Modelling a Minibinder against a Rieske 2Fe-2S Domain-Containing Protein

The target is a Rieske 2Fe-2S domain-containing protein, and the sequence used here may be one domain of it. Proteins of this family hold an iron-sulfur cluster through two cysteines and two histidines. The binder is a minibinder of 82 residues. Structures and outcomes alike are computed, not measured: each effect reported here rests on how a structure prediction model scores the interface.

Target sequence: MSTDLSPGQGAGQGAGQGTGQGAGLHHLGPLDQVPVGEGRAFGVAGEQIAVFRLRDGSLRAVSAICPHKGGPIADGTIDQAVVMCPLHQHAFELDTGCSTTGAGPLRSYPVFADGNRNIVLQLP
Starting design: SAAEYRRRYNLYKRGKRVLFPYLSFPFKLRIQKGFMDVIEDPGDEEKHRELREAVEDGLESIEDERIREEPRGRMEEILAAL

The modelled site is a mixed surface. It combines a short helical stretch at Ala74 and Asp75, the loop from Gly76 to Asp79, strand residues such as Met84 and Gln89, and prolines at 72 and 86. It therefore offers exposed backbone and an acidic side chain beside greasy patches. The starting binder meets it with its first two helices. On helix 1, Tyr9 packs on target Pro72 and Asp75 and hydrogen-bonds to Asp75, while Tyr12 and Lys16 hydrogen-bond to the backbone of Asp75. On helix 2, Phe25 packs on Thr77, Ile78 and Asp79, Leu29 on Thr77 and Met84, and Met36 on Pro86. Gln32 hydrogen-bonds around Thr77, Met84 and Gln89. Lys28 packs on Thr77 but lies near Arg55, a like charge.

Round 1. The mutation is Lys16→Pro, on helix 1. The lysine side chain hydrogen-bonds to the backbone of target Asp75. Computed binding goes up, and Pro16 enters the current lead. Proline itself makes only a marginal contact, with target Glu38, so the change at 16 does not explain the gain. Elsewhere, Phe25 now also packs on Val82, and Lys28 hydrogen-bonds to the backbone of Ile78; these additions may account for it.

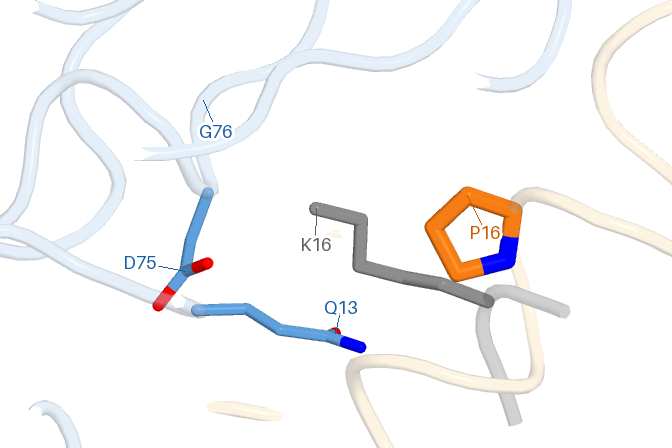
Close-up of Lys16→Pro, with the old side chain in gray, the new one in orange and target residues Gln13, Asp75 and Gly76 in blue. In every panel, a dashed line is a polar contact in that particular model; the discussion ignores those that don't recur across predictions.

Round 2. Tyr9→Asn/Lys13→Gln changes helix 1 at two places. Tyr9 packs on target Leu5 and Asp75 and hydrogen-bonds to Asp75; Lys13 packs on target Gln13. Computed binding goes down sharply, and the lead stands. The variant has no reliable modelled pose, so its contacts cannot be read. Asparagine lacks tyrosine's aromatic ring, which may matter, but the pair does not show which mutation is responsible.

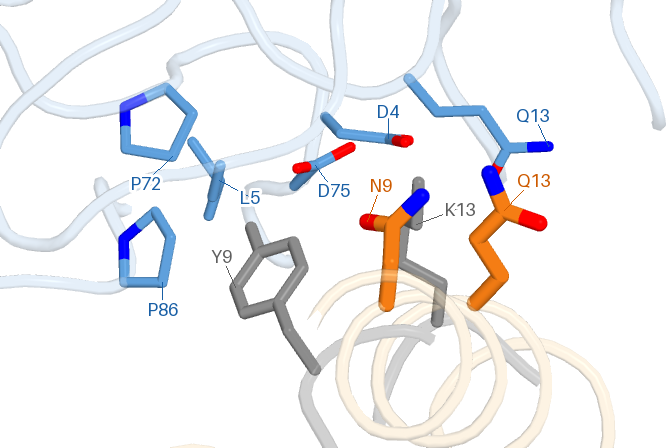
Close-up of Tyr9→Asn/Lys13→Gln, the variant laid onto the earlier design's pose, with target residues Asp4, Leu5, Gln13, Pro72, Asp75 and Pro86.

Round 3. Leu29→Val/Glu40→Arg falls on helix 2. Leu29 packs on target Thr77 and Met84, whereas Glu40 has no steady partner on the target. The pair is expected to help, and both mutations join the current lead. Val29 keeps Met84 but gives up Thr77, and Phe20 loses its packing on Thr77 as well. Arg40 of the binder gains a hydrogen bond to the backbone of target Leu87. That new bond is a plausible source of the gain, though neither mutation is tested alone.

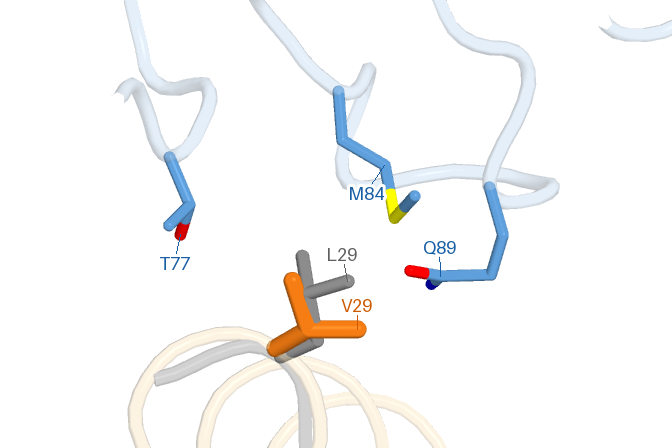
Close-up of Leu29→Val, with target residues Thr77, Met84 and Gln89.

Round 4. Tyr12→Pro replaces a helix 1 tyrosine that hydrogen-bonds to the backbone of target Asp75 and packs on Pro86. Computed binding falls steeply, and Tyr12 is kept. No dependable pose emerges for the variant. Proline has neither the hydroxyl nor the aromatic ring of tyrosine, so it probably cannot replace either interaction.

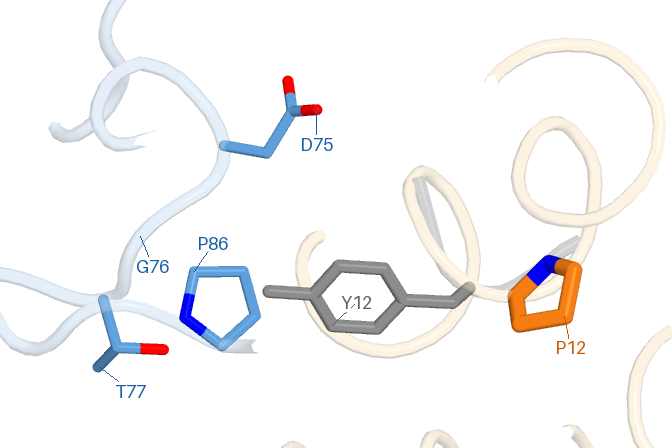
Close-up of Tyr12→Pro, the variant laid onto the earlier design's pose, with target residues Asp75, Gly76, Thr77 and Pro86.

Round 5. Ala81→Glu lies on helix 4, near the end of the chain, where the alanine has no steady contact with the target. Computed binding is essentially unchanged, and the lead keeps its alanine. Glu81 finds no steady contact either, which fits a position away from the interface.

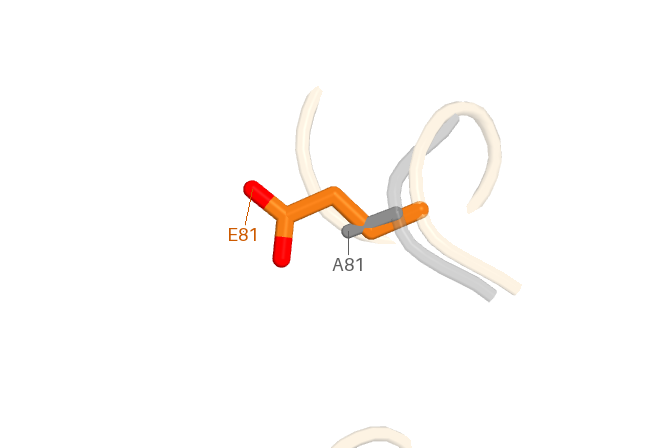
Close-up of Ala81→Glu, with no target residue close enough to be drawn.

Round 6. Tyr9→Arg/Lys28→Glu alters both binding helices. Tyr9 hydrogen-bonds to and packs on target Asp75. Lys28 packs on Thr77 and hydrogen-bonds to the backbone of Ile78, with the like charge of target Arg55 nearby. The pair is expected to hurt badly, and neither mutation is carried forward. The model does not settle on a pose. Glutamate would remove the like charge facing Arg55, so charge at that point does not explain the loss; the missing ring at 9 may contribute, but the two effects remain tangled.

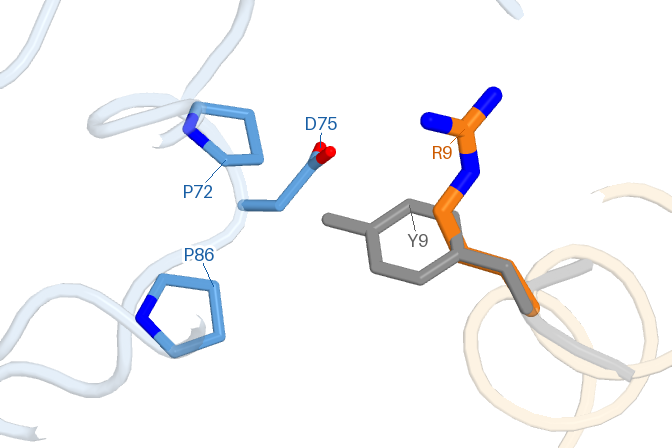
Close-up of Tyr9→Arg, the variant laid onto the earlier design's pose, with target residues Pro72, Asp75 and Pro86.

Round 7. The mutations are Arg17→His/Phe25→His. Arg17, on helix 1, sits near target Arg40, another like charge; Phe25, on helix 2, packs on target Thr77, Ile78 and Asp79. Computed binding drops by a large margin, and the lead is unchanged. The new contacts cannot be trusted. Histidine is smaller and more polar than phenylalanine, which may weaken the packing at 25, but this pair cannot separate that from the change at 17.

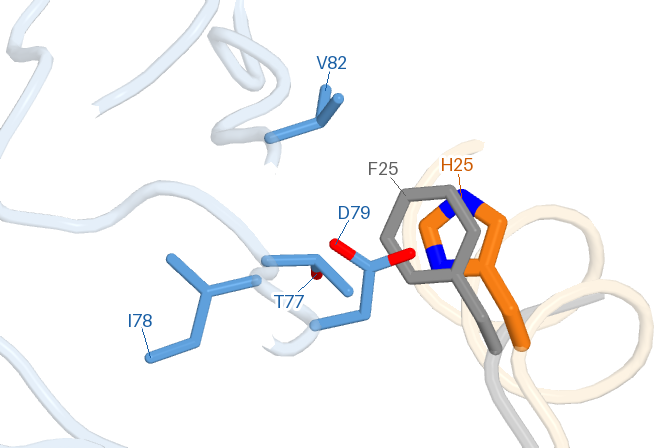
Close-up of Phe25→His, the variant laid onto the earlier design's pose, with target residues Thr77, Ile78, Asp79 and Val82.

Round 8. Tyr9→Gln/Val29→Asp again spans both helices. Tyr9 holds target Asp75 by a hydrogen bond and by packing, and Val29 packs on Met84. The result is a heavy loss in computed binding, so Tyr9 and Val29 remain. The interface is not confidently modelled. Aspartate puts a charge where a greasy side chain met methionine, a likely penalty, though the mutation at 9 may share the blame.

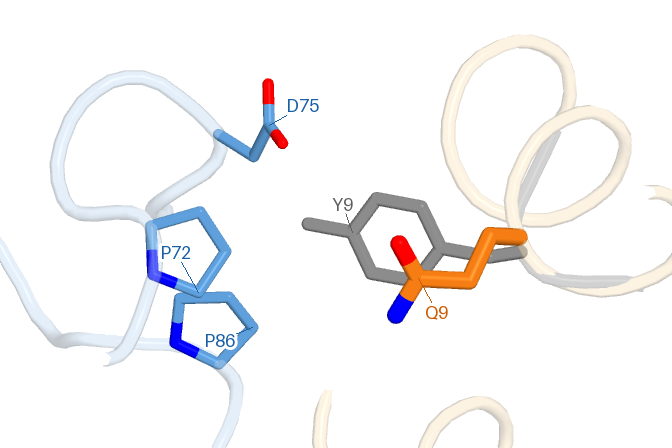
Close-up of Tyr9→Gln, the variant laid onto the earlier design's pose, with target residues Pro72, Asp75 and Pro86.

Round 9. Arg17→Phe takes up position 17 alone, where the binder's arginine lies near target Arg40. This mutation is expected to hurt severely, and Arg17 stays. With no credible pose, there are no new contacts to interpret. Removing a like charge might have been thought favorable, so the known contacts do not explain the loss.

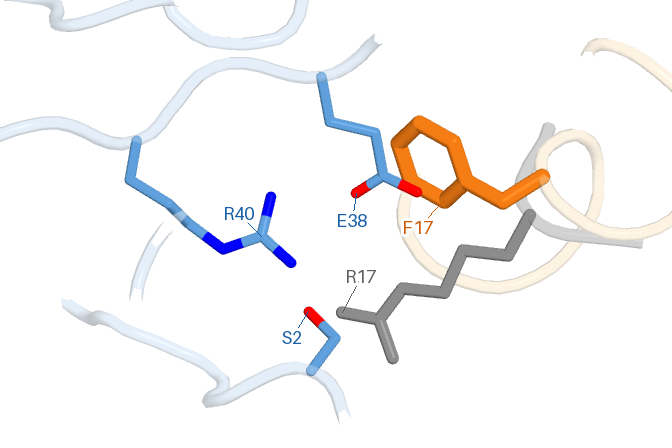
Close-up of Arg17→Phe, the variant laid onto the earlier design's pose, with target residues Ser2, Glu38 and Arg40.

Round 10. Lys13→Leu is a single mutation on helix 1, at a lysine that packs on target Asp75. Computed binding rises, and Leu13 enters the current lead. Leucine keeps the contact with Asp75 and also packs on target Gln13. An uncharged, greasy side chain probably suits this partly covered spot better than lysine.

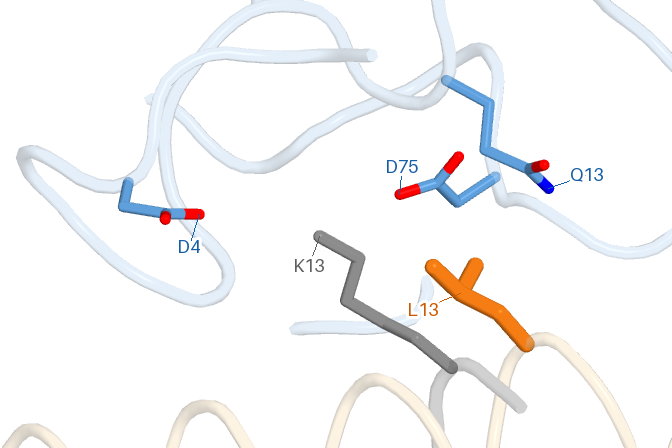
Close-up of Lys13→Leu, with target residues Asp4, Gln13 and Asp75.

Round 11. Gln32→Met sits in the middle of helix 2. The glutamine hydrogen-bonds to the side chain of target Thr77 and to the backbone of Thr77 and Met84, and it packs on Pro86. Computed binding stays about level, so the lead retains Gln32. Met32 packs on Gly76, Thr77, Met84, Cys85 and Pro86. Greasy packing appears to make up for the lost hydrogen bonds, but no more than that.

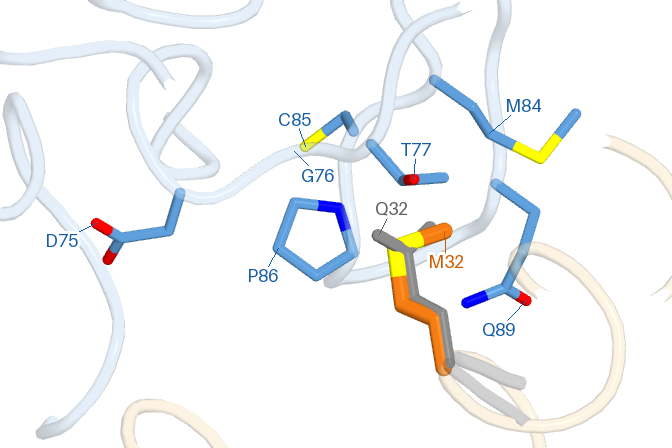
Close-up of Gln32→Met, with target residues Asp75, Gly76, Thr77, Met84, Cys85, Pro86 and Gln89.

Round 12. Tyr9→Trp/Gln32→Met joins a larger aromatic on helix 1 to the methionine on helix 2. Tyr9 hydrogen-bonds to and packs on target Asp75; Gln32 bonds around Thr77 and Met84 and packs on Pro86. Computed binding collapses, and neither mutation is adopted. The model offers no firm pose. Since Gln32→Met alone is neutral, the trouble seems to come from Trp9, or from the two together, in this Pro16 background.

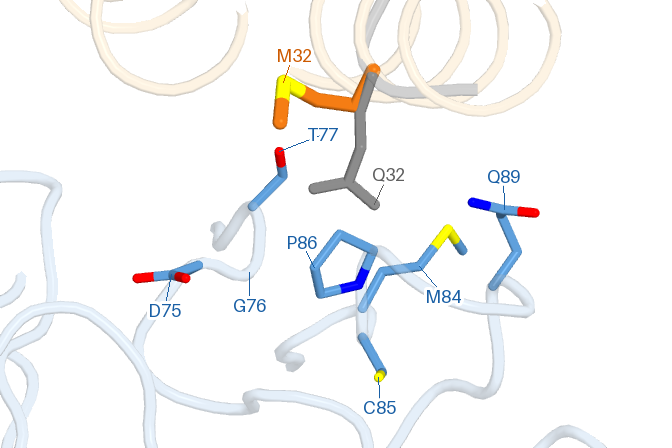
Close-up of Gln32→Met, the variant laid onto the earlier design's pose, with target residues Asp75, Gly76, Thr77, Met84, Cys85, Pro86 and Gln89.

Round 13. Gln32→Phe places an aromatic ring at the same helix 2 position, against the same hydrogen bonds to Thr77 and Met84 and the same packing on Pro86. It is expected to hurt strongly, and Gln32 stays. No pose can be relied on. Phenylalanine is bulkier and more rigid than methionine, so it may simply fit poorly.

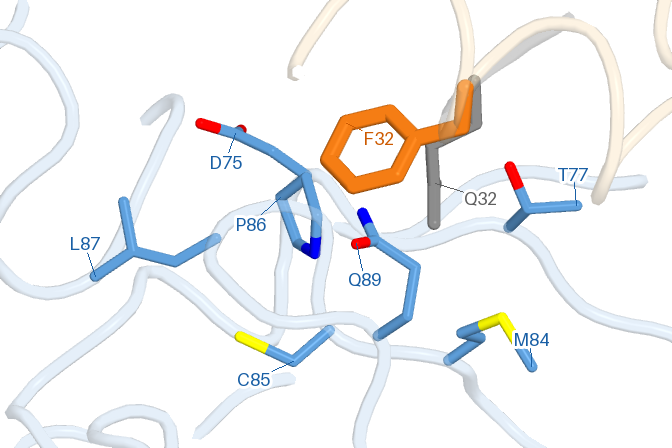
Close-up of Gln32→Phe, the variant laid onto the earlier design's pose, with target residues Asp75, Thr77, Met84, Cys85, Pro86, Leu87 and Gln89.

Round 14. Phe25→Pro tests position 25 by itself, where the phenylalanine packs on target Thr77, Ile78 and Asp79. Computed binding goes down greatly, and Phe25 is retained. The variant's placement is uncertain throughout. Proline is much smaller and has no aromatic ring, so it probably leaves this patch poorly covered.

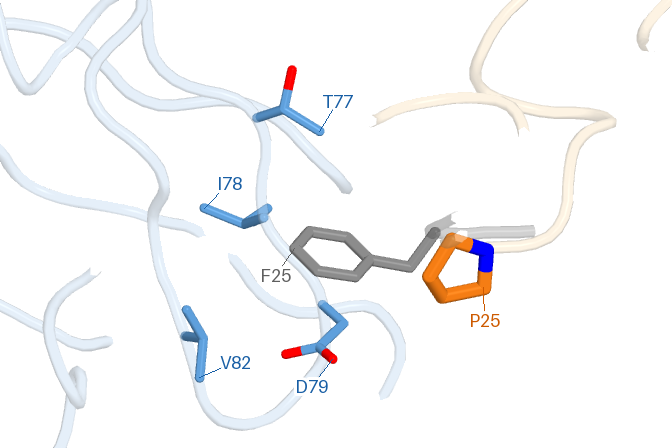
Close-up of Phe25→Pro, the variant laid onto the earlier design's pose, with target residues Thr77, Ile78, Asp79 and Val82.

Round 15. Tyr9→Trp/Pro16→Lys brings tryptophan to helix 1 and restores the starting lysine at 16. Tyr9 hydrogen-bonds to and packs on target Asp75, while Pro16 has no steady contact. Computed binding climbs by a large margin, and both mutations enter the lead. Trp9 keeps the hydrogen bond to Asp75 and packs on Ser6, Pro7, Pro72, Asp75, Pro86 and Leu87. Lys16 hydrogen-bonds to the backbone of Asp75 and Gly76. Tyr5 of the binder also gains contact with target Leu5, while Gln32 loses its bond to the backbone of Met84. The broad aromatic surface and the lysine's bonds may both contribute; the pair does not divide the credit.

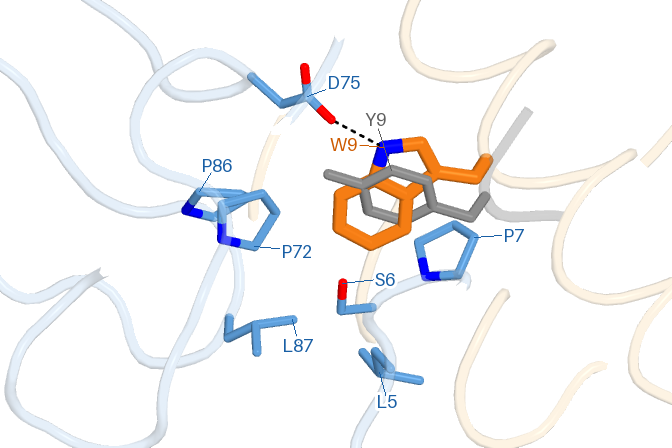
Close-up of Tyr9→Trp, with target residues Leu5, Ser6, Pro7, Pro72, Asp75, Pro86 and Leu87.

Round 16. Gln32→Met returns on the new lead. Here Gln32 hydrogen-bonds to the backbone of target Thr77 and to the side chains of Thr77 and Gln89, and it packs on Pro86. Computed binding improves, and Met32 is carried forward. It packs on Gly76, Thr77, Met84 and Pro86, although Tyr5 loses its packing on target Asp4 and its bond to the backbone of Leu5. Methionine's flexible, greasy side chain probably suits this patch. The design differs from the failed variant of round 12 only in having Lys16 instead of Pro16, so Trp9 and Met32 appear to depend on that lysine.

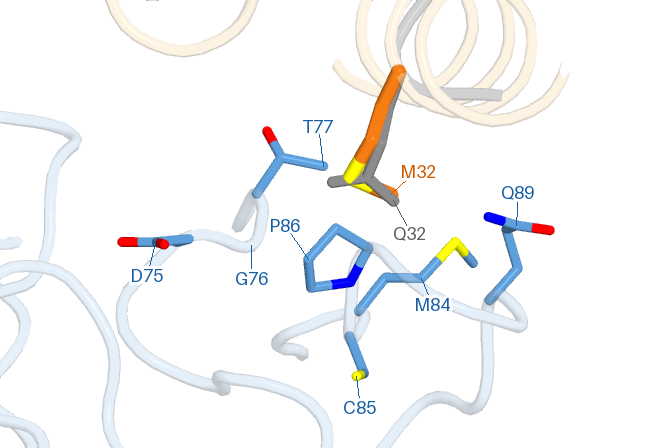
Close-up of Gln32→Met, with target residues Asp75, Gly76, Thr77, Met84, Cys85, Pro86 and Gln89.

Round 17. Tyr12→Ile/Met32→Ile affects one residue on each helix. Tyr12 hydrogen-bonds to the backbone of target Asp75 and packs on Pro86; Met32 packs on Gly76, Thr77, Met84 and Pro86. The pair is expected to do serious harm, and the lead keeps Tyr12 and Met32. Its pose is too uncertain to interpret. Isoleucine has no hydroxyl to replace tyrosine's hydrogen bond, a likely part of the loss, but the change at 32 is not separated from it.

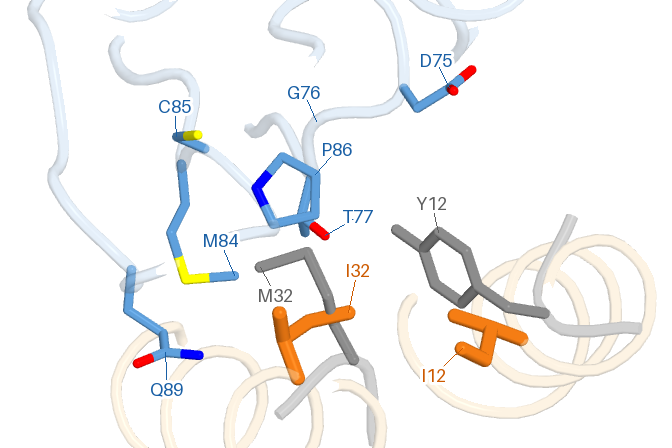
Close-up of Met32→Ile/Tyr12→Ile, with target residues Asp75, Gly76, Thr77, Met84, Cys85, Pro86 and Gln89.

Round 18. Leu13→Lys reverses the mutation of round 10 in the newer background. Leu13 packs on target Asp75. Computed binding goes down, clearly but not drastically, and Leu13 stays. Lys13 still packs on Asp75, so the listed contact does not account for the loss. A charged side chain may pay more than leucine for being partly buried.

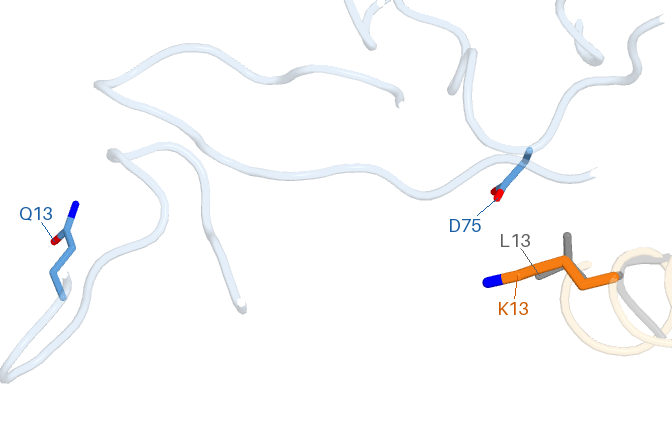
Close-up of Leu13→Lys, with target residues Gln13 and Asp75.

Round 19. Lys16→Leu removes the lysine whose side chain hydrogen-bonds to the backbone of target Asp75 and Gly76. Computed binding suffers a large loss, and Lys16 remains. The variant yields no convincing pose. Leucine's side chain cannot form hydrogen bonds, which plausibly explains much of the damage.

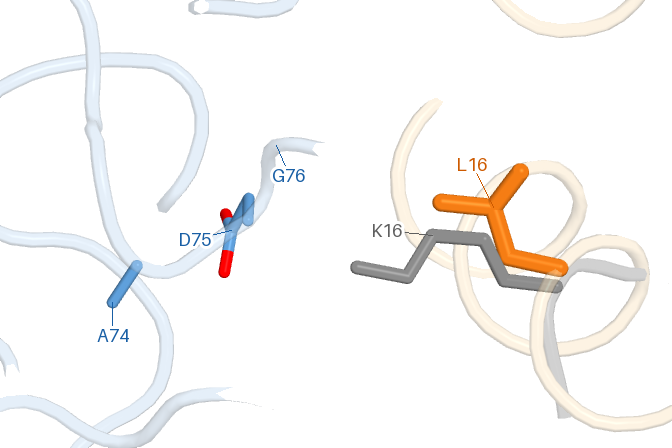
Close-up of Lys16→Leu, the variant laid onto the earlier design's pose, with target residues Ala74, Asp75 and Gly76.

The best design overall is the lead from round 16. It differs from the start by Tyr9→Trp, Lys13→Leu, Leu29→Val, Gln32→Met and Glu40→Arg, and its computed binding is far higher. Its interface is confidently modelled, but whether it binds in reality is unknown.

Final design: SAAEYRRRWNLYLRGKRVLFPYLSFPFKVRIMKGFMDVIRDPGDEEKHRELREAVEDGLESIEDERIREEPRGRMEEILAAL

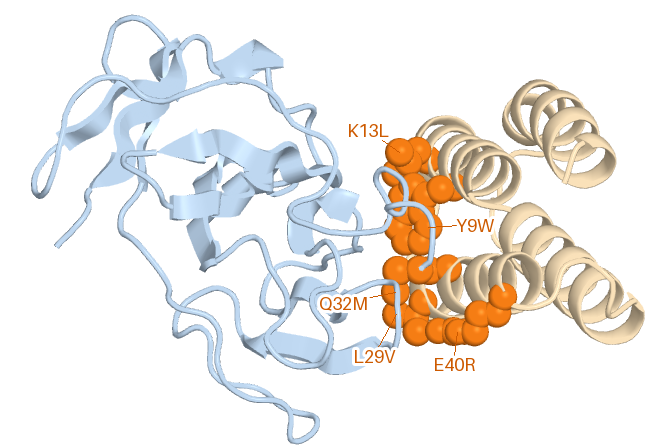
The whole final complex, with the target in pale blue, the binder in pale orange and the side chains that differ from the start as orange spheres.

What this target wants from a binder, so far as the predictions show, is a greasy, partly aromatic face edged with hydrogen bonds to exposed backbone. On helix 1, position 9 favors a large aromatic that can also hydrogen-bond to Asp75. Tryptophan does best beside Lys16, and every polar replacement fails, though always alongside another mutation. Position 12 favors tyrosine, for its bond to the backbone of Asp75 and its packing on Pro86. Position 13 favors leucine over lysine in both backgrounds tested. Position 16 depends on its surroundings: proline helps the starting design, but with Trp9 and Met32 in place the predictions favor lysine, and neither proline nor leucine substitutes for it. Arg17 is also best left alone, for reasons the contacts do not reveal.

On helix 2, position 25 needs phenylalanine against Thr77, Ile78 and Asp79. Position 29 accepts a greasy side chain facing Met84, while aspartate there is suspect, though tested only in a pair. Position 32 favors flexible methionine; glutamine is workable, phenylalanine is too much, and isoleucine is unproven. Arg40 may help by bonding to the backbone of Leu87, but it was never tested apart from Val29. The predictions thus advise against proline at 12 or 25 and against giving up aromatic surface at 9. They also show that a mutation that fails in one background can deserve a second trial in another.